Target, tail completion protein gp17 from Pseudomonadota: METALRALLASSPAVSALISDTRLQINWGVHPQGVALPALVLNVISDRDNSLHMQGTGGLWQGRVQIDCYGAVYADALALADAAIALLHGHRAAPFALILMDARRDHHDTGAADRPYRIGLDFIINYRRA

Starting minibinder: HHRIYFSQDEVREFYRIIRRAGGRSFREQVLFLSALFLEKVEGASREEAERALDEFMRILRKNFADELSDEQFDRLDREIRELLRRNQ

Folding the sequences together gives this model.
């Protein structure tokens, strides 16, 4: 799930037009120190429904992923969020059975280097685990 | 000619999988069931997929009327039908 989701974002023309280096500026977990903005940070919020109770579906899993869209200015965070939503909402291609955006939250103090503009997106991801 | 995409036993199994997915909101359960349905009808024409959805919903309403409200069934139908339109 994680590798495929990052690759999907990094290969998007709309995302790549907004980020100078998708190898460095799209990360799981944290935004690395010294890496440029705008940037994407992905975090798995839950993936608990990989229990034995799901075995009847042949390995269909459901996760919740938060994608944080960071920008030095609000317009950059917003452009990234719009690009991510356009790419992911309703997406169906292996391994993803269905991705939908569930929630958006804007989180900003000032747009300073240590507190950039941030738009958080929650995606529900139904996917086949190999 | 009617192509058969699933049995009544398969529809019951899909619903029971939702029930086993504890710790999920109703919206998350709807989306999971939607993903299962959409995989089942992959490759079908829009017309065939809509007929399959009508039968899918008929079986669910008949067998689980005491577990979901009419509004919950209507929401499930609407969500899957909208997803069928997007994936044309």
């Amino acid at each position: 799930m994680e590798t495929a989701l990052r690759a999907l974002l990094a290969s998007s023309p709309a995302v790549s037009a907004l980020i100078s280096d998708t190898r460095l500026q799209i990360n799981w977990g944290v935004h690395p120190q010294g890496v440029a903005l705008p940037a994407l940070v992905l975090n798995v919020i839950s993936d608990r429904d990989n229990s034995l109770h799901m075995q009847g579906t042949g390995g269909l899993w459901q996760g919740r992923v938060q994608i944080d869209c960071y920008g030095a200015v609000y317009a950059d965070a917003l452009a990234l969020a719009d690009a991510a939503i356009a790419l992911l909402h309703g997406h169906r291609a292996a391994p993803f059975a269905l991705i939908l955006m569930d929630a958006r939250r804007d989180h900003h103090d000032t747009g300073a280097a240590d507190r950039p503009y941030r738009i958080g997106l929650d995606f529900i991801i139904n996917y086949r685990r190999a | 000619h009617h192509r058969i995409y699933f049995s009544q036993d398969e529809v019951r199994e899909f619903y029971r999988i939702i029930r086993r997915a504890g710790g999920r909101s109703f919206r998350e359960q709807v989306l999971f069931l939607s993903a299962l349905f959409l995989e089942k009808v992959e490759g079908a024409s829009r017309e065939e997929a809509e007929r399959a959805l009508d039968e899918f919903m008929r079986i669910l309403r008949k067998n689980f009327a005491d577990e979901l409200s009419d509004e919950q069934f209507d929401r499930l139908d609407r969500e899957i039908r909208e997803l069928l339109r997007r994936n044309q």

All structures and effects described here are computational predictions of the binding interface, not measurements.

## Candidate 1

The binder takes methionine in place of Glu13, lysine in place of Glu28, arginine in place of Ala35 and tyrosine in place of Leu36. Predicted binding is reduced. Neither this candidate nor the starting design docks reliably, so contacts cannot explain the drop. The starting design remains the template, the best design so far.

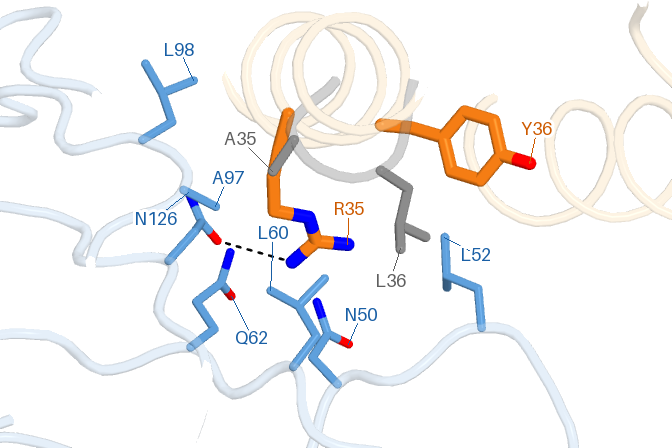
Arg35 and Tyr36 near target Leu60, Leu98 and Asn126, with old side chains gray, new ones orange and target residues blue. Dashes in these pictures mark polar contacts in a single prediction; the text counts only contacts that most of the models share.

## Candidate 2

This candidate has glutamine in place of Arg27, threonine in place of Leu38, arginine in place of Glu39 and tyrosine in place of Arg86. The set is predicted to weaken binding. The binder's placement is still uncertain, leaving the cause unclear, and the template stands.

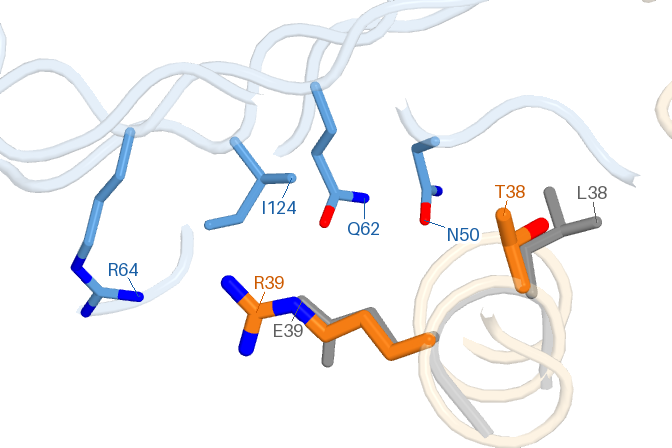
Arg39 and Thr38 with target Gln62, Arg64 and Ile124, the old binder superposed on the new pose.

## Candidate 3

With alanine in place of Leu31, predicted affinity rises sharply. The binder now adopts a well-defined position. Ala31, in its second helix, rests against target Leu100 and Ile124, and its backbone hydrogen-bonds to target Asn126. Leucine was probably too bulky to let the helix lie against these strands, whereas a methyl group fits and still offers a nonpolar surface. This becomes the template.

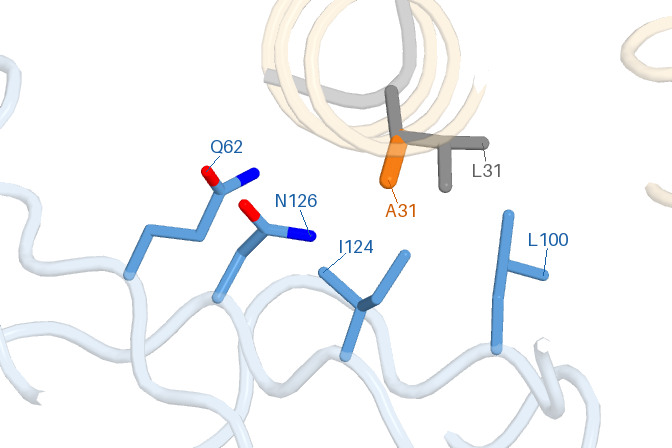
Alanine in place of Leu31, beside target Leu100, Ile124 and Asn126.

## Candidate 4

The changes are glutamate in place of Ser25, alanine in place of Ser34, glutamate in place of Arg46 and tyrosine in place of Asn63. Together they are predicted to stabilize the complex.

Little happens at the changed sites. Binder position 25, in a loop, loses a faint contact with target Arg64, position 34 still grazes target Leu98, and positions 46 and 63 in the third helix remain off the interface. The binder shifts, however, and its Gln8 gains hydrogen bonds to the backbone of target Ala86, Leu87 and His89. Binder Ile17 leaves target Met54, and binder Arg24 moves away from the like charge of target Arg48. The new bonds and eased repulsion may explain the gain, though no single change can be credited. All four enter the template.

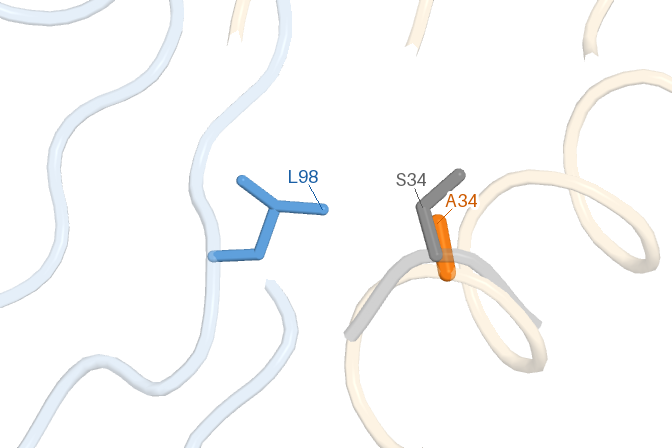
Alanine in place of Ser34, beside target Leu98.

## Candidate 5

Here the binder carries tyrosine in place of Gln8, isoleucine in place of Glu39, methionine in place of Lys40 and arginine in place of Glu42. Predicted binding is greatly reduced, and the docking becomes unreliable. In the template, binder Gln8 bonds to the target backbone, while Glu39 and Glu42 form salt bridges with target Arg128 and Arg92. Isoleucine cannot pair with a charge and arginine would repel Arg92, so several losses may add up. The template is kept.

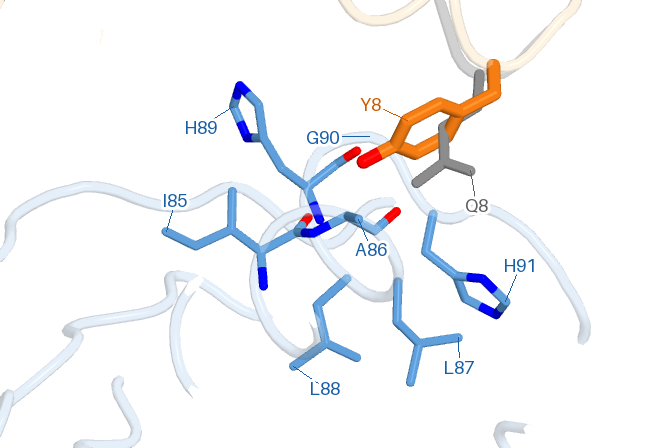
Tyrosine in place of Gln8, overlaid on the earlier pose near target Ala86, Leu87 and His89.

## Candidate 6

Serine in place of Gly22, in the binder's first helix, is expected to hurt considerably. Neither residue makes lasting contact with the target, yet the binder moves. Its Gln8 loses the backbone hydrogen bonds, while its Glu13 reaches target Met54 and its Arg27 gains contacts with target Met101 and Asp102. Glycine may permit a backbone shape that keeps the first helix in position, so it stays.

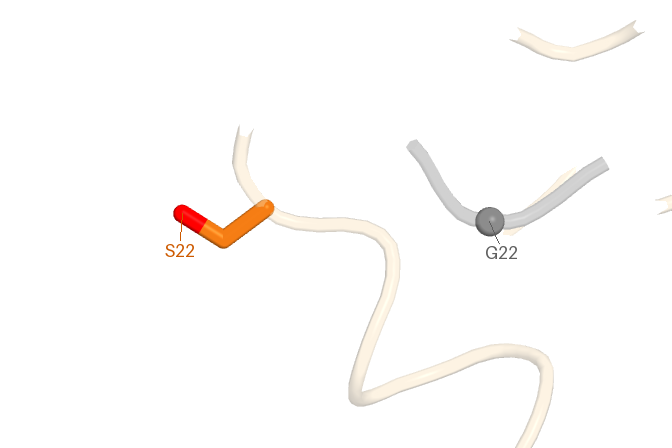
Serine in place of Gly22, with the old binder superposed on the new pose and no target residue close enough to draw.

## Candidate 7

Leucine in place of Ala35 is predicted to destabilize the complex severely. The template's Ala35 nestles against target Leu98 and Asn126, but with leucine no dependable arrangement emerges. As at position 31, the second helix seems to lie too close to the target for a larger side chain. Alanine is retained.

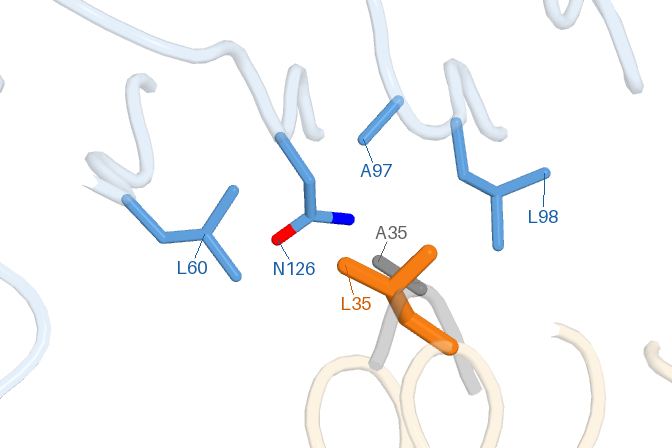
Leucine in place of Ala35, near target Leu98 and Asn126.

## Candidate 8

With tyrosine in place of Lys40, predicted binding is essentially unchanged. The lysine only brushes target Gln55, and the tyrosine finds no regular partner. This position in the second helix appears to contribute little, and the template keeps lysine.

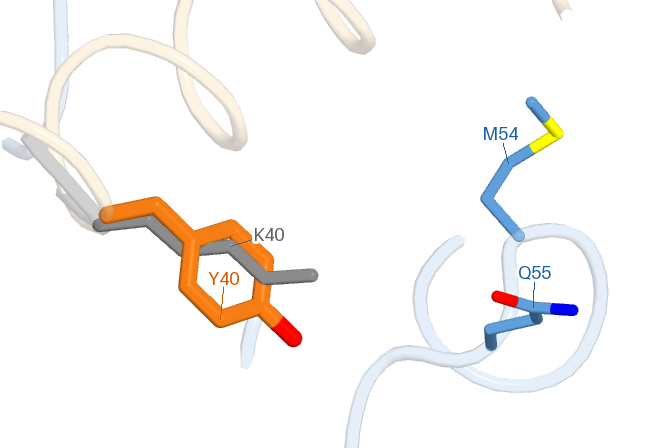
Tyrosine in place of Lys40, near target Met54 and Gln55.

## Candidate 9

This candidate combines lysine in place of Arg12, serine in place of Glu39, leucine in place of Lys40 and leucine in place of Glu42. Predicted affinity falls steeply, and the binder has no settled position. The template's Arg12, in the first helix, lies against target His89 and hydrogen-bonds to the backbone of target Ile85, Ala86 and His89. Lysine keeps the charge but lacks arginine's broad, flat array of donors. Since the acids that pair with target Arg128 and Arg92 also disappear, the blame cannot be divided. None of the changes is adopted.

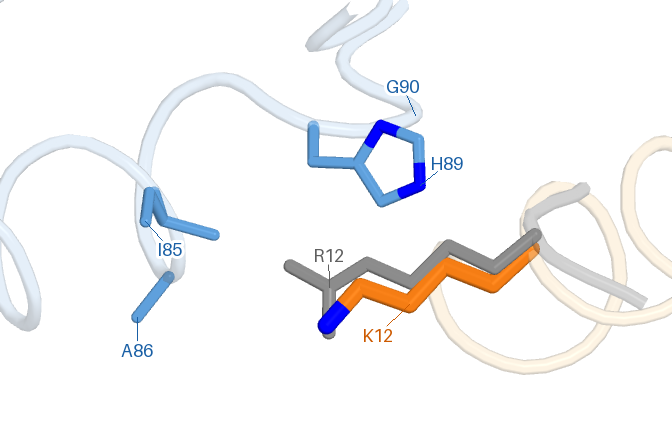
Lysine in place of Arg12, overlaid on the earlier pose near target Ile85, Ala86 and His89.

## Candidate 10

Aspartate in place of Glu42 leaves predicted binding about the same. Both acids form the salt bridge with target Arg92, suggesting that this binder loop can accommodate a shorter side chain with the same charge. Glutamate stays in the template.

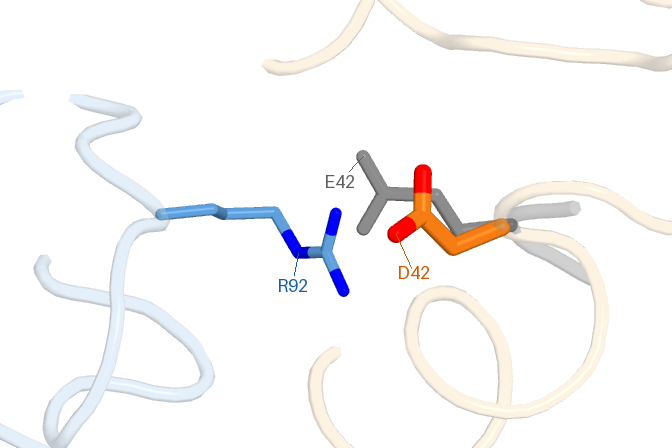
Aspartate in place of Glu42, beside target Arg92.

## Candidate 11

Asparagine in place of Ala34 is predicted to weaken binding greatly. It presses on target Leu98, which alanine only skims. Elsewhere, binder Arg19 gains a salt bridge with target Asp102, and binder Arg24 and Arg27 approach the similarly charged target Arg64. That repulsion, or a polar amide crowded against leucine, may outweigh the added contacts. Asparagine also suits helices less well than alanine, which is kept.

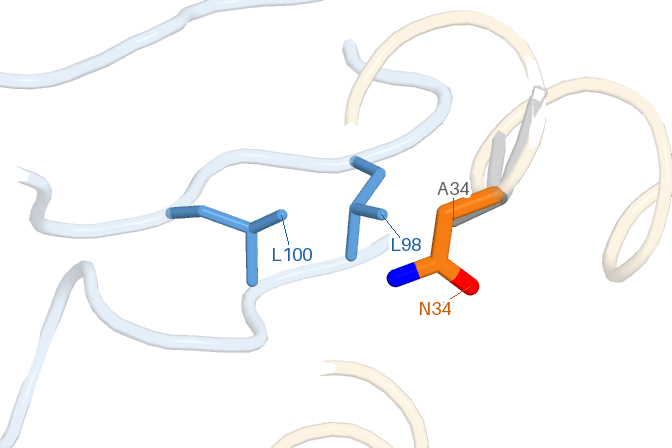
Asparagine in place of Ala34, near target Leu98 and Leu100.

## Candidate 12

The binder receives serine in place of Arg12, tyrosine in place of Glu28, leucine in place of Glu39 and aspartate in place of Glu42. Predicted binding is much reduced.

Ser12 loses arginine's hold on the target backbone. Tyr28 preserves the contacts with target Gln62 and Ile124, but trades a salt bridge with target Arg64 for a hydrogen bond. Leu39 cannot pair with target Arg128, and Asp42, harmless alone, now scarcely reaches target Arg92. The binder shifts, bringing its Glu13 and Ile17 onto target Leu52 and breaking the hydrogen bonds of its Gln8. The new packing apparently cannot replace so many polar anchors, and the template stands.

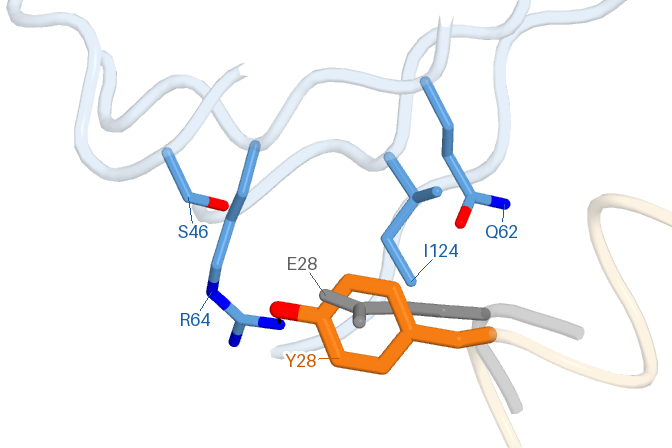
Tyrosine in place of Glu28, near target Gln62, Arg64 and Ile124.

## Candidate 13

With serine in place of Gln8, predicted affinity drops substantially. Glutamine reaches from the first helix to the backbone of target Ala86, Leu87 and His89, where a target helix ends in a loop. Serine only skims target His89, Gly90 and His91, and is probably too short to make those hydrogen bonds. A new contact between binder Arg24 and target Arg64 does not compensate, so glutamine remains.

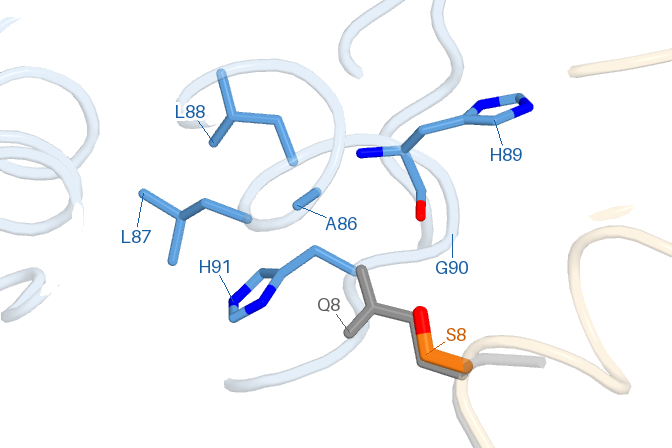
Serine in place of Gln8, near target Ala86, Leu87 and His89.

## Candidate 14

Serine in place of Arg27 is expected to hurt. From the second helix, arginine forms both a salt bridge and a backbone hydrogen bond with target Asp102, and serine makes neither. The neighboring binder Glu28 also ends up near the like charge of Asp102 and loses its backbone bond to target Gln62. Arg27 thus seems both to anchor the helix and to offset the nearby acids, and it is retained.

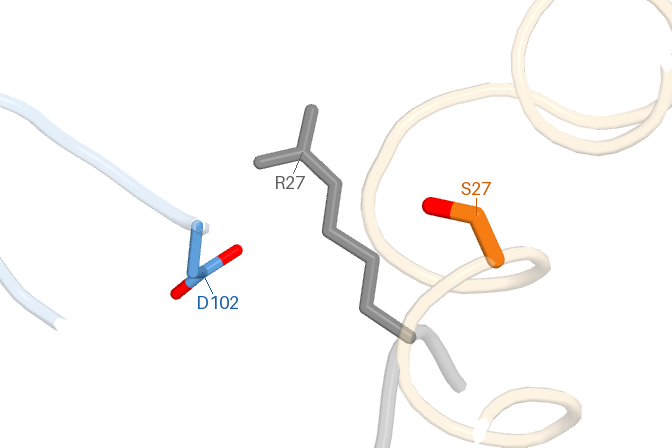
Serine in place of Arg27, near target Asp102.

## Candidate 15

The changes are tryptophan in place of Gln8, glutamine in place of Glu28, aspartate in place of Leu36 and tyrosine in place of Glu39. They are predicted to destabilize the complex markedly, and no trustworthy docking remains. Tryptophan is unlikely to reproduce the hydrogen bonds of Gln8, and the partners of target Arg64 and Arg128 lose their charge. Aspartate also brings a charge to where binder Leu36 lies against target Thr57 and Leu60. Any of these could contribute, and all are set aside.

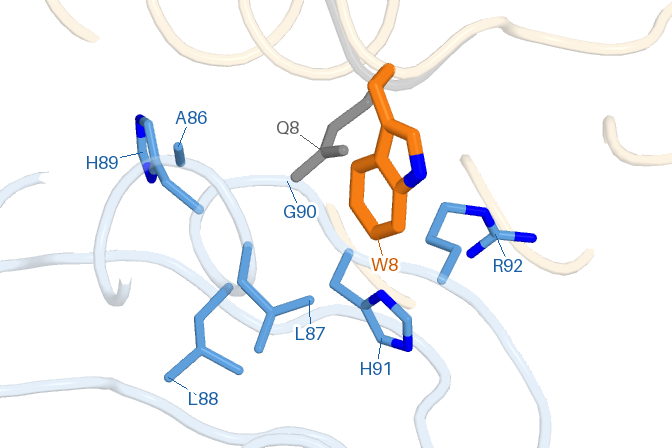
Tryptophan in place of Gln8, overlaid on the earlier pose near target Ala86, Leu87 and His89.

## Candidate 16

This candidate has glutamate in place of Arg12, glutamine in place of Ala31, asparagine in place of Leu36 and methionine in place of Leu38. Predicted binding falls a long way, and the binder's position becomes uncertain. Glutamate cannot donate the hydrogen bonds of Arg12, glutamine restores bulk beside target Ile124, and asparagine is a polar neighbor for target Leu60. Methionine may also fit differently where binder Leu38 meets target Arg92 and Leu98. These effects cannot be separated, and the template is kept.

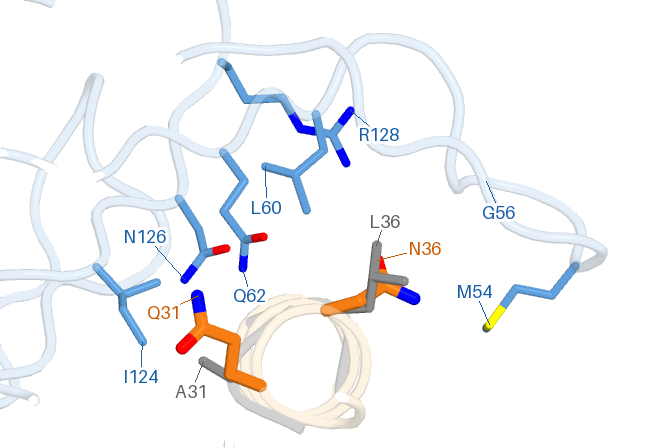
Gln31 and Asn36 overlaid on the earlier pose, near target Leu60, Ile124 and Asn126.

## What the predictions favor

The best design overall is candidate 4, which carries Glu25, Ala31, Ala34, Glu46 and Tyr63 and is predicted to bind far better than the start.

Final sequence: HHRIYFSQDEVREFYRIIRRAGGREFREQVAFLAALFLEKVEGASEEEAERALDEFMRILRKYFADELSDEQFDRLDREIRELLRRNQ

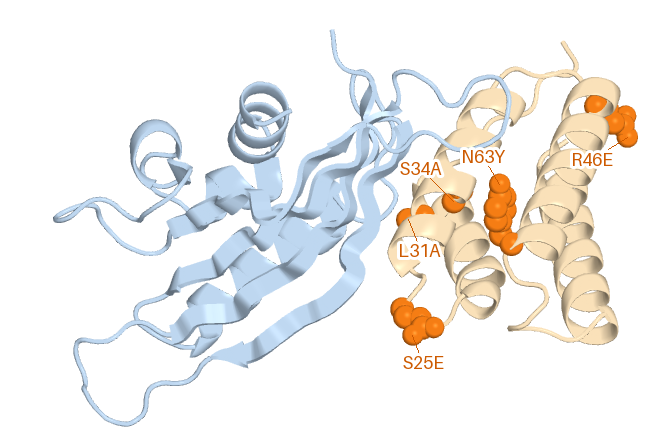
The final complex, with the target pale blue, the binder pale orange and side chains that differ from the start as orange spheres.

The predictions favor a helix lying close against the target's strands, with alanine at binder positions 31, 34 and 35 facing target Ile124, Leu98 and Asn126. Larger nonpolar side chains surround this center. Binder Phe32, Leu33 and Leu36 cover target Leu52, Met54 and Leu60, while binder Tyr15 and Leu38 meet target Leu100 and Leu98, although none of these was tested alone.

Polar anchors complete the modelled interface. Long hydrogen-bond donors, Gln8 and Arg12 on the binder, suit the target backbone from Ile85 to His89. Binder Arg27 pairs with target Asp102, and acids at binder positions 28, 39 and 42 pair with target Arg64, Arg128 and Arg92. Single changes support Gln8 and Arg27, whereas the case for Arg12, Glu28 and Glu39 rests on contacts and combined changes.

Position 40 tolerates tyrosine, and position 42 takes either acid. The predictions argue against adding bulk at the three alanines, shortening Gln8 or Arg27, stripping out the acids, or replacing Gly22, which seems to matter without touching the target.